The target is an archaeal thioredoxin-like fold domain-containing protein, or one domain of it: MAKLEVFTAEPPCPGCLKLLELADKIKEEYGDRIEVVKHIGPCEEFTKCGITVVPAVVIDEKIKLMGVCPSEKTLKTALWEAGA

The starting design is a 94-residue minibinder: HLRSMREILRFVRSFLRRVGASRRETERFLREMLREYERLLRMGPRVSSFSTANRIFNFGLARMRREADRAGMPEEEFDDYEDKFFLLVRRRLI

Predicted starting complex, target first:
């Protein structure tokens, strides 16, 4: 089971909103194969994951994308490499 | 090492040229990418190959997406380039 973490501002900017929508779509498709965690607004997890720019995505503490919302295709590729 | 970045830089250059980005700004950006890579290498064992790949991917993707948007590239077409770039960077740097 892969863990997909998304990080956004509070309130979310348009790019952050796009990422939140993508995360919901991916959770719907993957079901129990993934865990989705949303971090909306600054919190300890930002520091733990080294997130300094939003929107951001972290998968299993290995794959980290900051400052852009990845495409659905790239996100699926990243989840596949993480074992989902 | 530098050989891996050559292929990554070649991919980004080819893409930016395809979407009509300025040659001057393209070469400036590629130098910035290489400088960032060299900076990460100097940090040594405290920066994993995964972290280096993540940073280089994010660095290149931001510029490529901006130029693709300016050029009006269809989203589906850009998504294919994005995925190829993601795989290339990870393949070469991890």
């Amino acid at each position: 089971m892969a863990k997909l973490e998304v990080f956004t501002a509070e309130p979310p900017c348009p790019g952050c909103l796009k990422l939140l929508e993508l995360a919901d779509k991916i959770k719907e498709e993957y079901g129990d194969r993934i865990e989705v965690v949303k971090h909306i607004g600054p919190c300890e997890e930002f520091t733990k994951c080294g997130i300094t720019v939003v929107p951001a995505v972290v998968i299993d503490e290995k794959i980290k994308l900051m400052g852009v919302c990845p495409s659905e295709k790239t996100l699926k590729t990243a989840l596949w490499e993480a074992g989902a | 090492h530098l050989r891996s970045m050559r292929e990554i830089l070649r991919f980004v250059r080819s893409f930016l040229r395809r979407v009509g980005a300025s040659r001057r700004e393209t070469e400036r950006f590629l130098r910035e990418m290489l400088r960032e890579y060299e900076r990460l290498l100097r940090m040594g064992p405290r920066v994993s190959s995964f972290s280096t790949a993540n940073r280089i991917f994010n660095f290149g993707l931001a510029r490529m997406r901006r130029e693709a948007d300016r050029a009006g590239m269809p989203e589906e077409e850009f998504d294919d380039y994005e995925d190829k770039f993601f795989l290339l960077v990870r393949r070469r740097l991890i």

The site spans a target strand from K62 to M66, a loop from V68 to S71, and a helix bearing K73, T74, T77, A78 and E81, with K18 nearby. The binder's third helix lies along the strand, and its fourth lies mainly against the target helix. All structures and binding effects here are computed predictions, not laboratory measurements. Each trial alters the best design so far, called the template, and is compared with it.

## Trial 1: E75->Q

Is E75->Q likely to harm binding? No, it is likely neutral. On the binder's fourth helix, E75 forms a salt bridge with target K18. The uncharged glutamine finds no lasting partner, so this bridge appears dispensable. The template keeps E75.

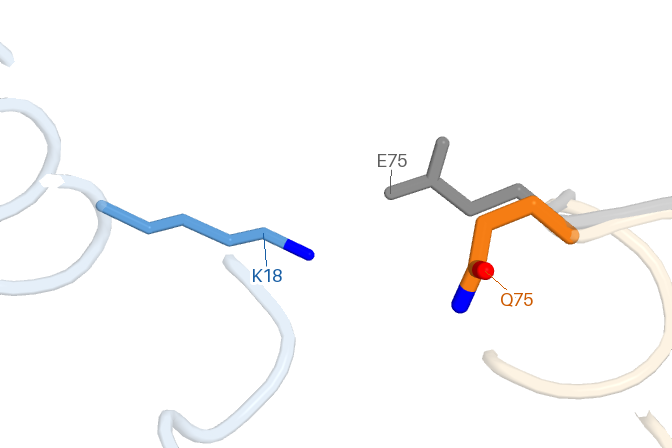
E75->Q beside target K18, with the old side chain gray, the new one orange and target residues blue. Each close-up shows one of several predicted models, with close polar atoms joined by dashes; the description keeps to bonds found in a majority of the models.

## Trial 2: E82->A

True or false: relative to the template, E82->A would favor binding. False; it is predicted to weaken it. E82, on the fourth helix, rests against target S71 and T74, hydrogen bonding to their side chains and to the S71 backbone. Alanine cannot supply those bonds, which may explain why the variant has no reliable placement on the target.

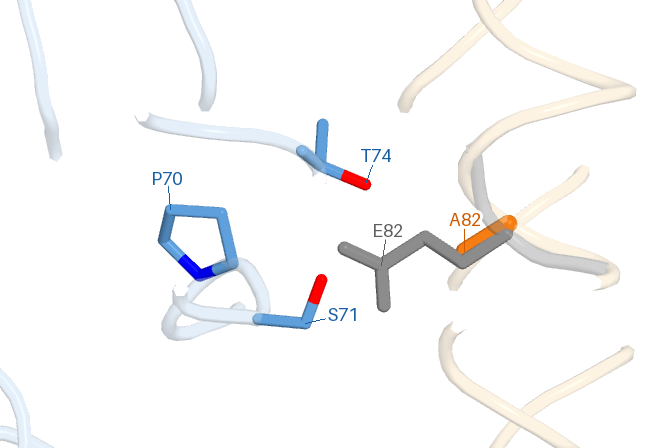
E82->A laid onto the template's pose, with target P70, S71 and T74.

## Trial 3: D83->Y/R90->M

What would you expect from D83->Y/R90->M? Expect roughly unchanged binding. On the fourth helix, Y83 lies against target K73 and T77, giving up aspartate's hydrogen bond to T77. M90 loses arginine's packing with target I63 and its salt bridge to E81. Meanwhile, binder F50 reaches target I63 and binder F86 reaches L65, so new packing may offset the losses. Neither change is kept.

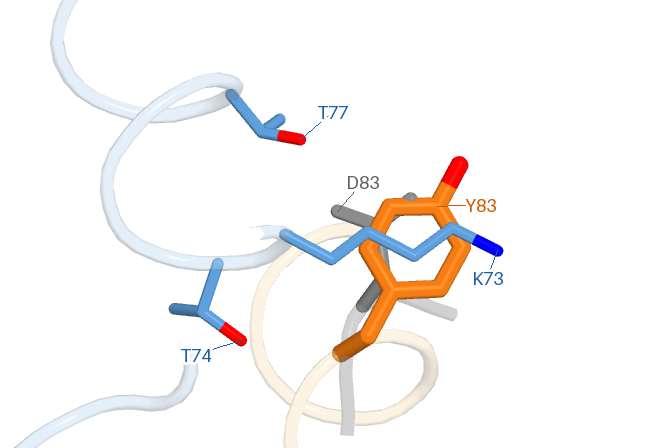
D83->Y with target K73, T74 and T77.

## Trial 4: F86->R

If the F86->R variant were built, would it beat the template? Probably not; it is predicted to fall far short. From the fourth helix, F86 nestles among target I63, T74, T77 and A78, where strand meets helix. Arginine brings a charge to this largely nonpolar patch, probably at a high cost, and no convincing complex emerges.

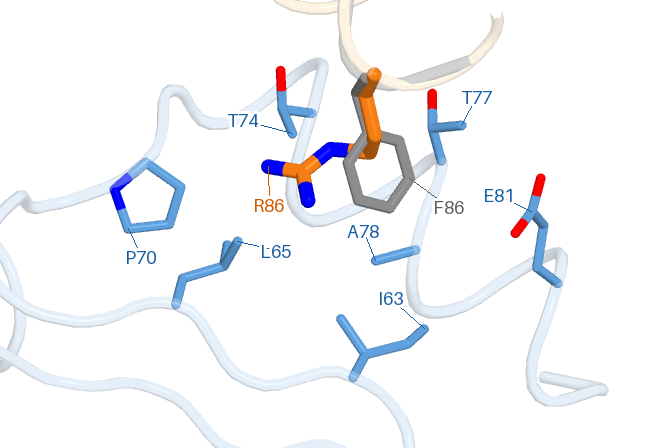
F86->R laid onto the template's pose, with target I63, L65, P70, T74, T77, A78 and E81.

## Trial 5: E82->H

Does E82->H help, hurt or make no difference? It hurts predicted binding badly, and the binder's placement becomes uncertain. Histidine can form hydrogen bonds, but its ring probably cannot reproduce the way glutamate's carboxylate meets target S71 and T74. Together with the alanine result, this suggests a need for glutamate's particular shape and charge.

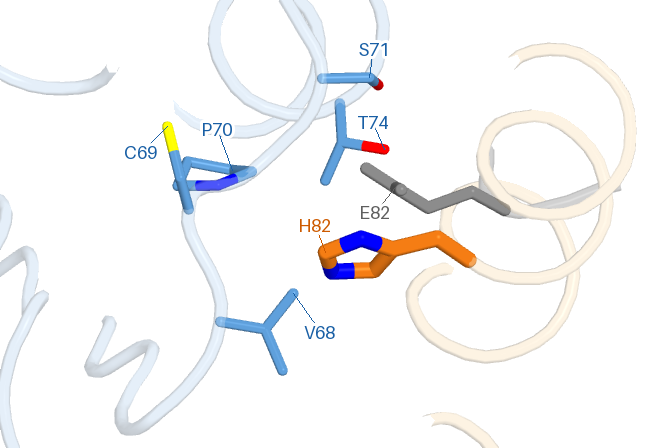
E82->H with target V68, C69, P70, S71 and T74.

## Trial 6: D79->Q/F86->S

Is D79->Q/F86->S likely to harm binding? Yes, the predicted harm is large, with no dependable bound arrangement. In the template, D79 on the fourth helix touches target S71, while F86 covers the patch around I63 and A78. A small, polar serine would leave that patch unfilled. This is a plausible cause, although Q79 may contribute.

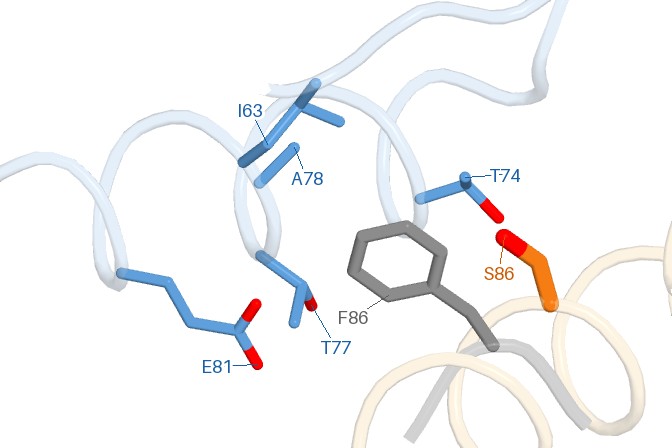
F86->S with target I63, T74, T77, A78 and E81.

## Trial 7: E75->W/R90->L

True or false: E75->W/R90->L would improve on the template. False; computed binding is far worse, and the docking is unresolved. The pair removes salt bridges to target K18 and E81 from opposite ends of the fourth helix. Earlier variants tolerate losing either, so the trouble may be losing both, or accommodating tryptophan or leucine. This trial cannot separate those explanations.

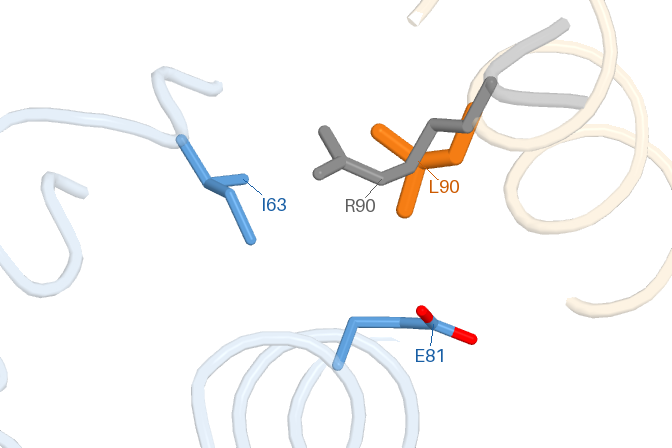
R90->L with target I63 and E81.

## Trial 8: N54->L/F57->L

What would you expect if N54->L/F57->L were tested against the target? Expect much weaker binding. On the third helix, N54 hydrogen bonds to the backbone of target K62 and K64 and fits against I63 and K64, while F57 leans on target L65. Leucine side chains offer neither the amide nor the broad ring, and the binder finds no clear seat. Either loss could be responsible.

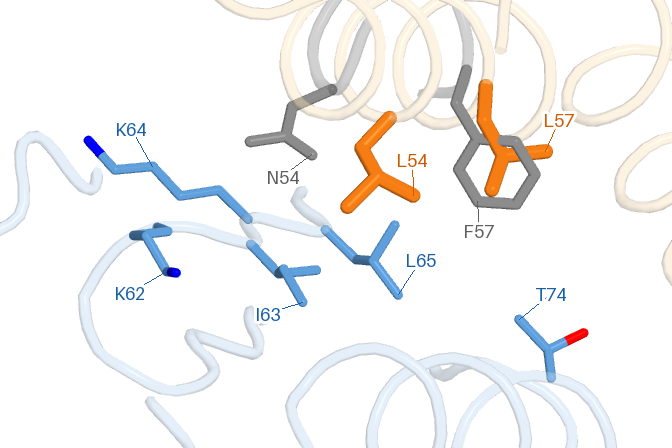
N54->L/F57->L with target K62, I63, K64, L65 and T74.

## Trial 9: I8->L

Would an I8->L variant outbind the template? Probably not; they are predicted to be even. Position 8 is on the binder's first helix, where neither of these similar side chains engages the target. Binder F86 picks up a contact with target L65, to no evident advantage, and I8 stays.

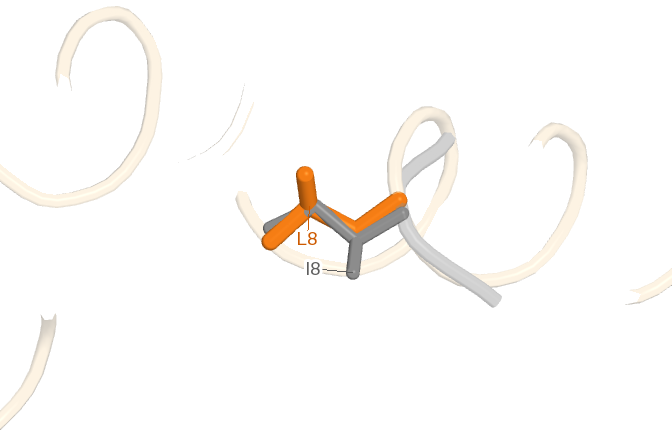
I8->L, with no target residue near enough to draw.

## Trial 10: D83->Q/F86->L

How would you rate D83->Q/F86->L: helpful, harmful or neutral? Very harmful, by prediction, with no trustworthy complex. Leucine keeps position 86 hydrophobic but may be too small to replace the ring between target I63 and the helix. Glutamine also removes the binder's negative charge from position 83, beside target K73 and T77, so leucine cannot take sole blame.

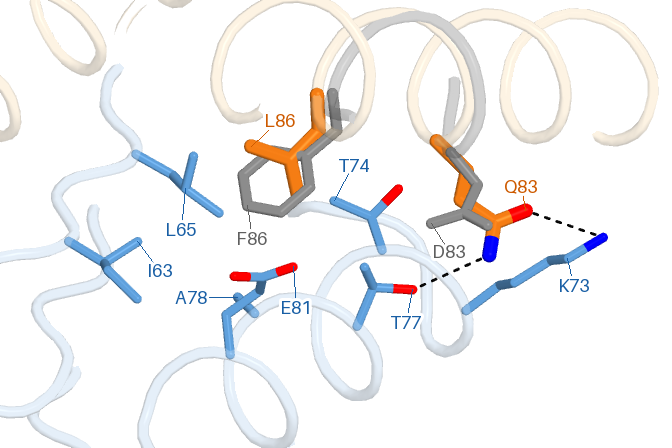
D83->Q/F86->L with target I63, L65, K73, T74, T77, A78 and E81.

## Trial 11: N58->L

Is N58->L likely to damage binding? No, it is likely neutral. N58, on the third helix, hydrogen bonds to the backbone of target K64 and M66 and touches L65. Leucine only grazes M66 and V68, and binder N54 slips away from target I63. The contacts do not explain why these losses cost so little. The template retains N58.

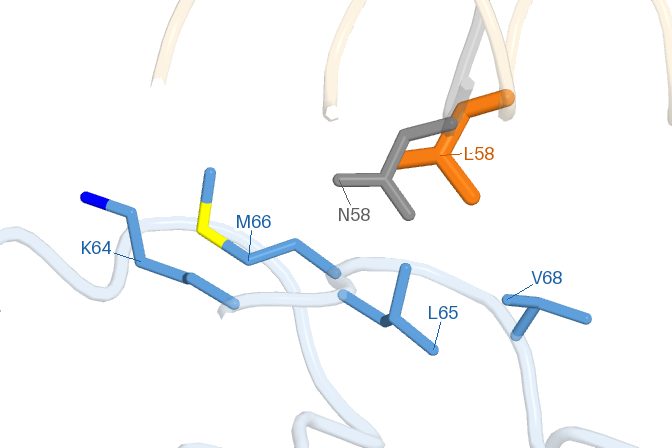
N58->L with target K64, L65, M66 and V68.

## Trial 12: R23->E/Y81->A

True or false: R23->E/Y81->A would favor binding. False; predicted binding is about the same. These positions, on the binder's second and fourth helices, have no persistent contact with the target before or after. Binder N58 and L61 lose their packing against target L65 and V68, respectively, apparently at little cost. The template stands.

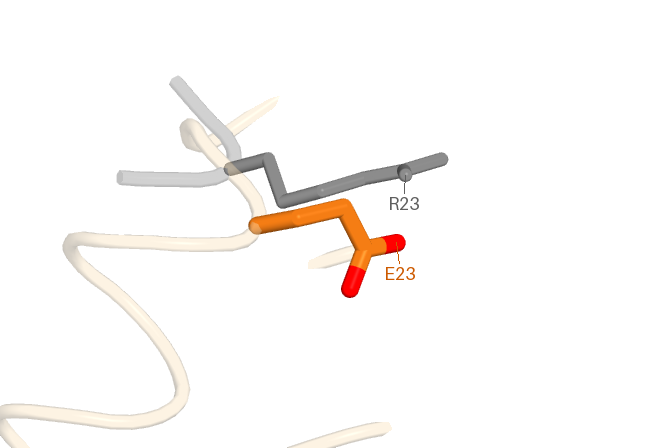
R23->E, with no target residue within drawing range.

## Trial 13: F50->L/F86->Q

What should you expect of F50->L/F86->Q? Expect far weaker binding. F50, on the third helix, normally lies against target K62, but this variant's placement is too uncertain to show what leucine does. Glutamine at 86 offers a polar amide to the patch around target I63 and A78. Every variant lacking F86 fares badly, which points to that change without isolating it.

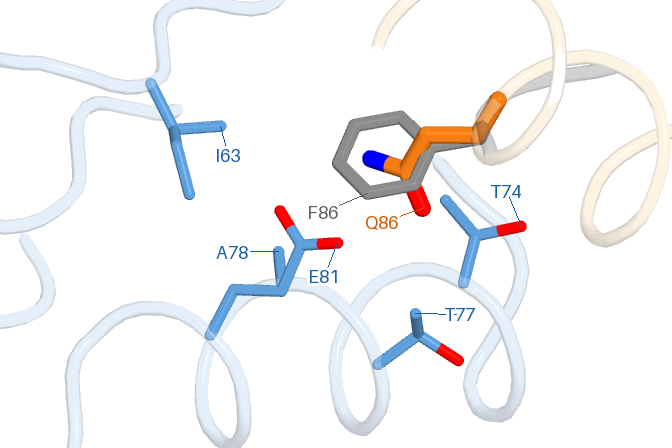
F86->Q laid onto the template's pose, with target I63, T74, T77, A78 and E81.

## Trial 14: N54->I

Assuming N54->I were built, would it beat the template? Probably not; its modelled binding is far poorer, with no settled position on the target. Isoleucine's branched, nonpolar side chain cannot hydrogen bond to the backbone of target K62 and K64, and may crowd it. Binder F57 is intact here, so replacing N54 is enough to do the damage.

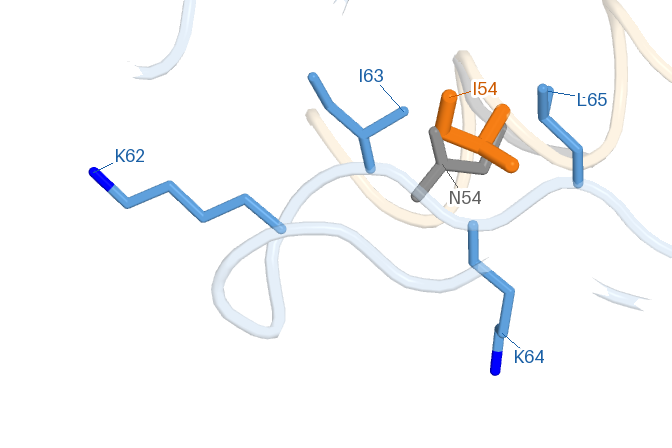
N54->I laid onto the template's pose, with target K62, I63, K64 and L65.

## Trial 15: N54->Q

Does N54->Q help, hurt or leave binding alone? It is predicted to hurt, though less than isoleucine, and the docking is again doubtful. Glutamine keeps the amide but carries it one carbon farther out. The backbone of target K62 and K64 seems to need that group at asparagine's shorter reach.

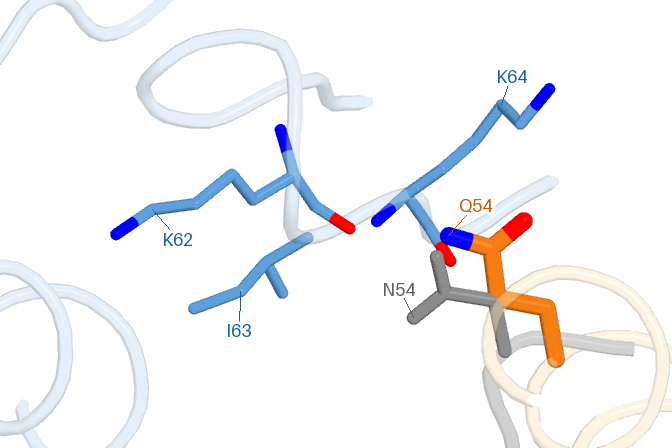
N54->Q with target K62, I63 and K64.

## Trial 16: R90->H

Is R90->H likely to be harmful? No, the predicted effect is neutral. Histidine just brushes target I63 and loses the salt bridge to E81, but binder R91 takes over that pairing, which may compensate. Binder F50 and F86 gain packing on the target strand, while N58 and L61 lose theirs on target L65 and V68. The starting design remains the template.

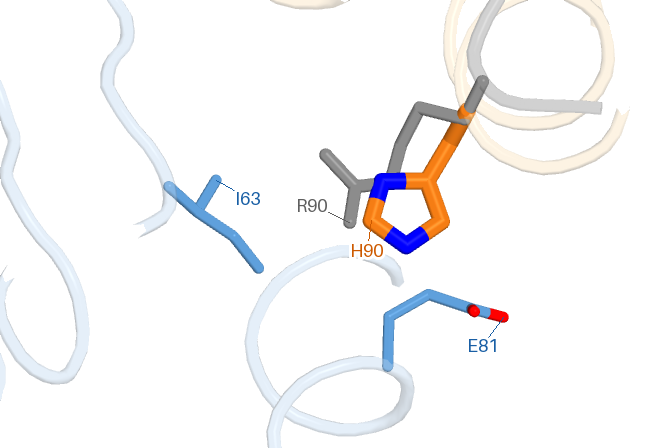
R90->H with target I63 and E81.

## Trial 17: R65->K

True or false: relative to the template, R65->K would favor binding. True; predicted binding improves. On the third helix, arginine hydrogen bonds to the backbone of target C69, whereas lysine only skims V68. Elsewhere, binder N58 gains packing with target M66, binder F86 reaches L65, and binder D83 adds a backbone hydrogen bond to T74. The slimmer lysine may let both helices settle more snugly. K65 joins the template.

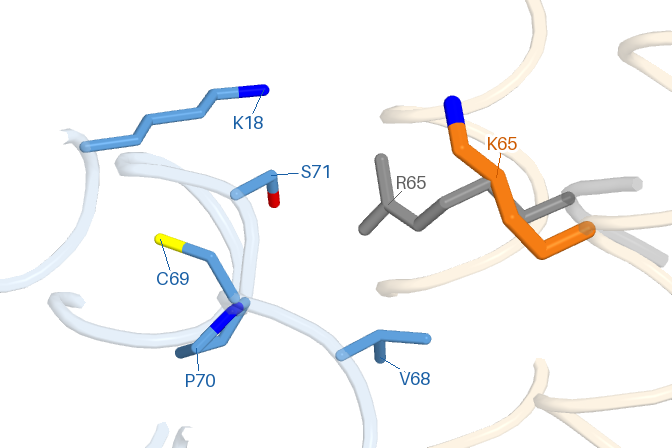
R65->K with target K18, V68, C69, P70 and S71.

## Trial 18: F50->E

What would you expect if F50->E were applied to this template? Expect much stronger binding. Glutamate lies against target K62 as phenylalanine does, and binder R91 gains a salt bridge to target E81. A negative side chain plausibly suits a strand carrying K62 and K64, although E50 shows no salt bridge of its own, so the contacts leave the size of the gain unexplained. E50 is carried forward.

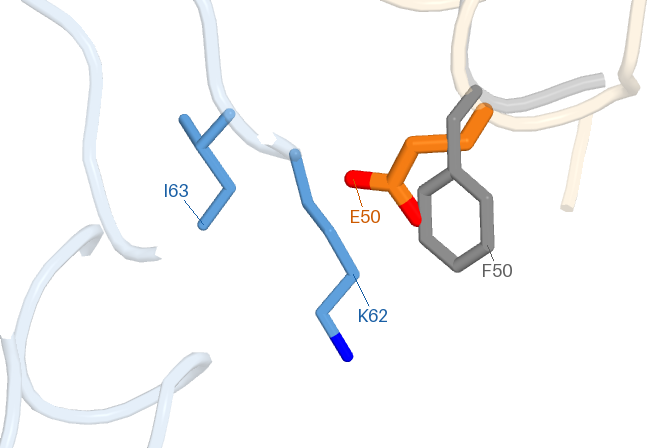
F50->E with target K62 and I63.

## Trial 19: S51->E/F57->Y

If S51->E/F57->Y were built, would it beat the template? Most likely, yes; computed binding is better. On the third helix, S51 has no regular partner, but E51 forms a salt bridge with target K64. Y57 preserves the ring's contact with target L65, while binder R91 loses its bridge to E81. The new charge pair is an appealing explanation, but neither change is tried alone. Both enter the template.

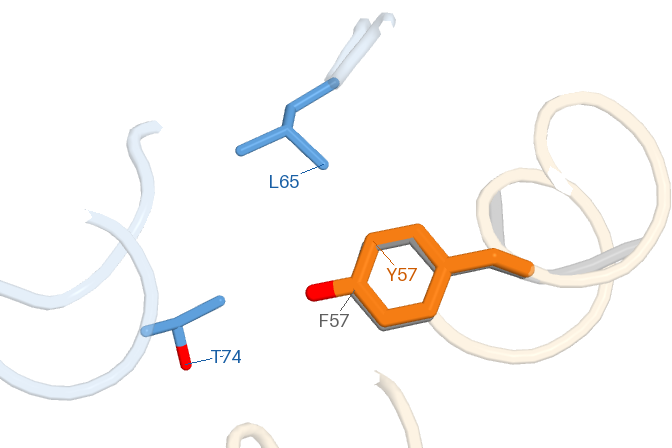
F57->Y with target L65 and T74.

## What this target wants

The best design overall carries F50->E/S51->E/F57->Y/R65->K and is predicted to bind far better than the start, with a confidently modelled interface: HLRSMREILRFVRSFLRRVGASRRETERFLREMLREYERLLRMGPRVSSEETANRIYNFGLARMKREADRAGMPEEEFDDYEDKFFLLVRRRLI

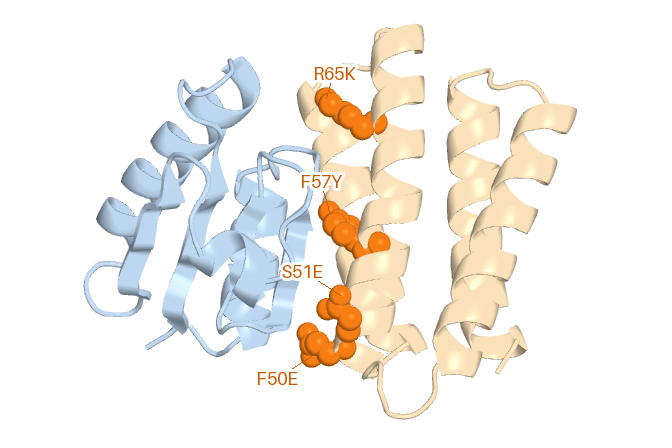
The final complex, with the target pale blue, the binder pale orange and the side chains that differ from the start as orange spheres.

The predictions favor an interface built on binder N54, E82 and F86. Position 54 wants a short amide to hydrogen bond with the target strand's backbone. Position 82 wants a carboxylate for target S71 and T74. Position 86 wants a large nonpolar ring among target I63, L65, T74, T77 and A78.

Around these anchors, the predictions favor glutamate at binder position 50 beside target K62, and lysine over arginine at 65 beside the loop. They also favor, as a pair, glutamate at 51 facing target K64 and tyrosine at 57 on L65.

Binder positions 58, 75 and 90 tolerate some substitutions, although W75 and L90 together are strongly disfavored. Above all, the predictions advise against a longer or nonpolar side chain at 54, losing the carboxylate at 82, and trading the ring at 86 for something charged or, probably, smaller or polar.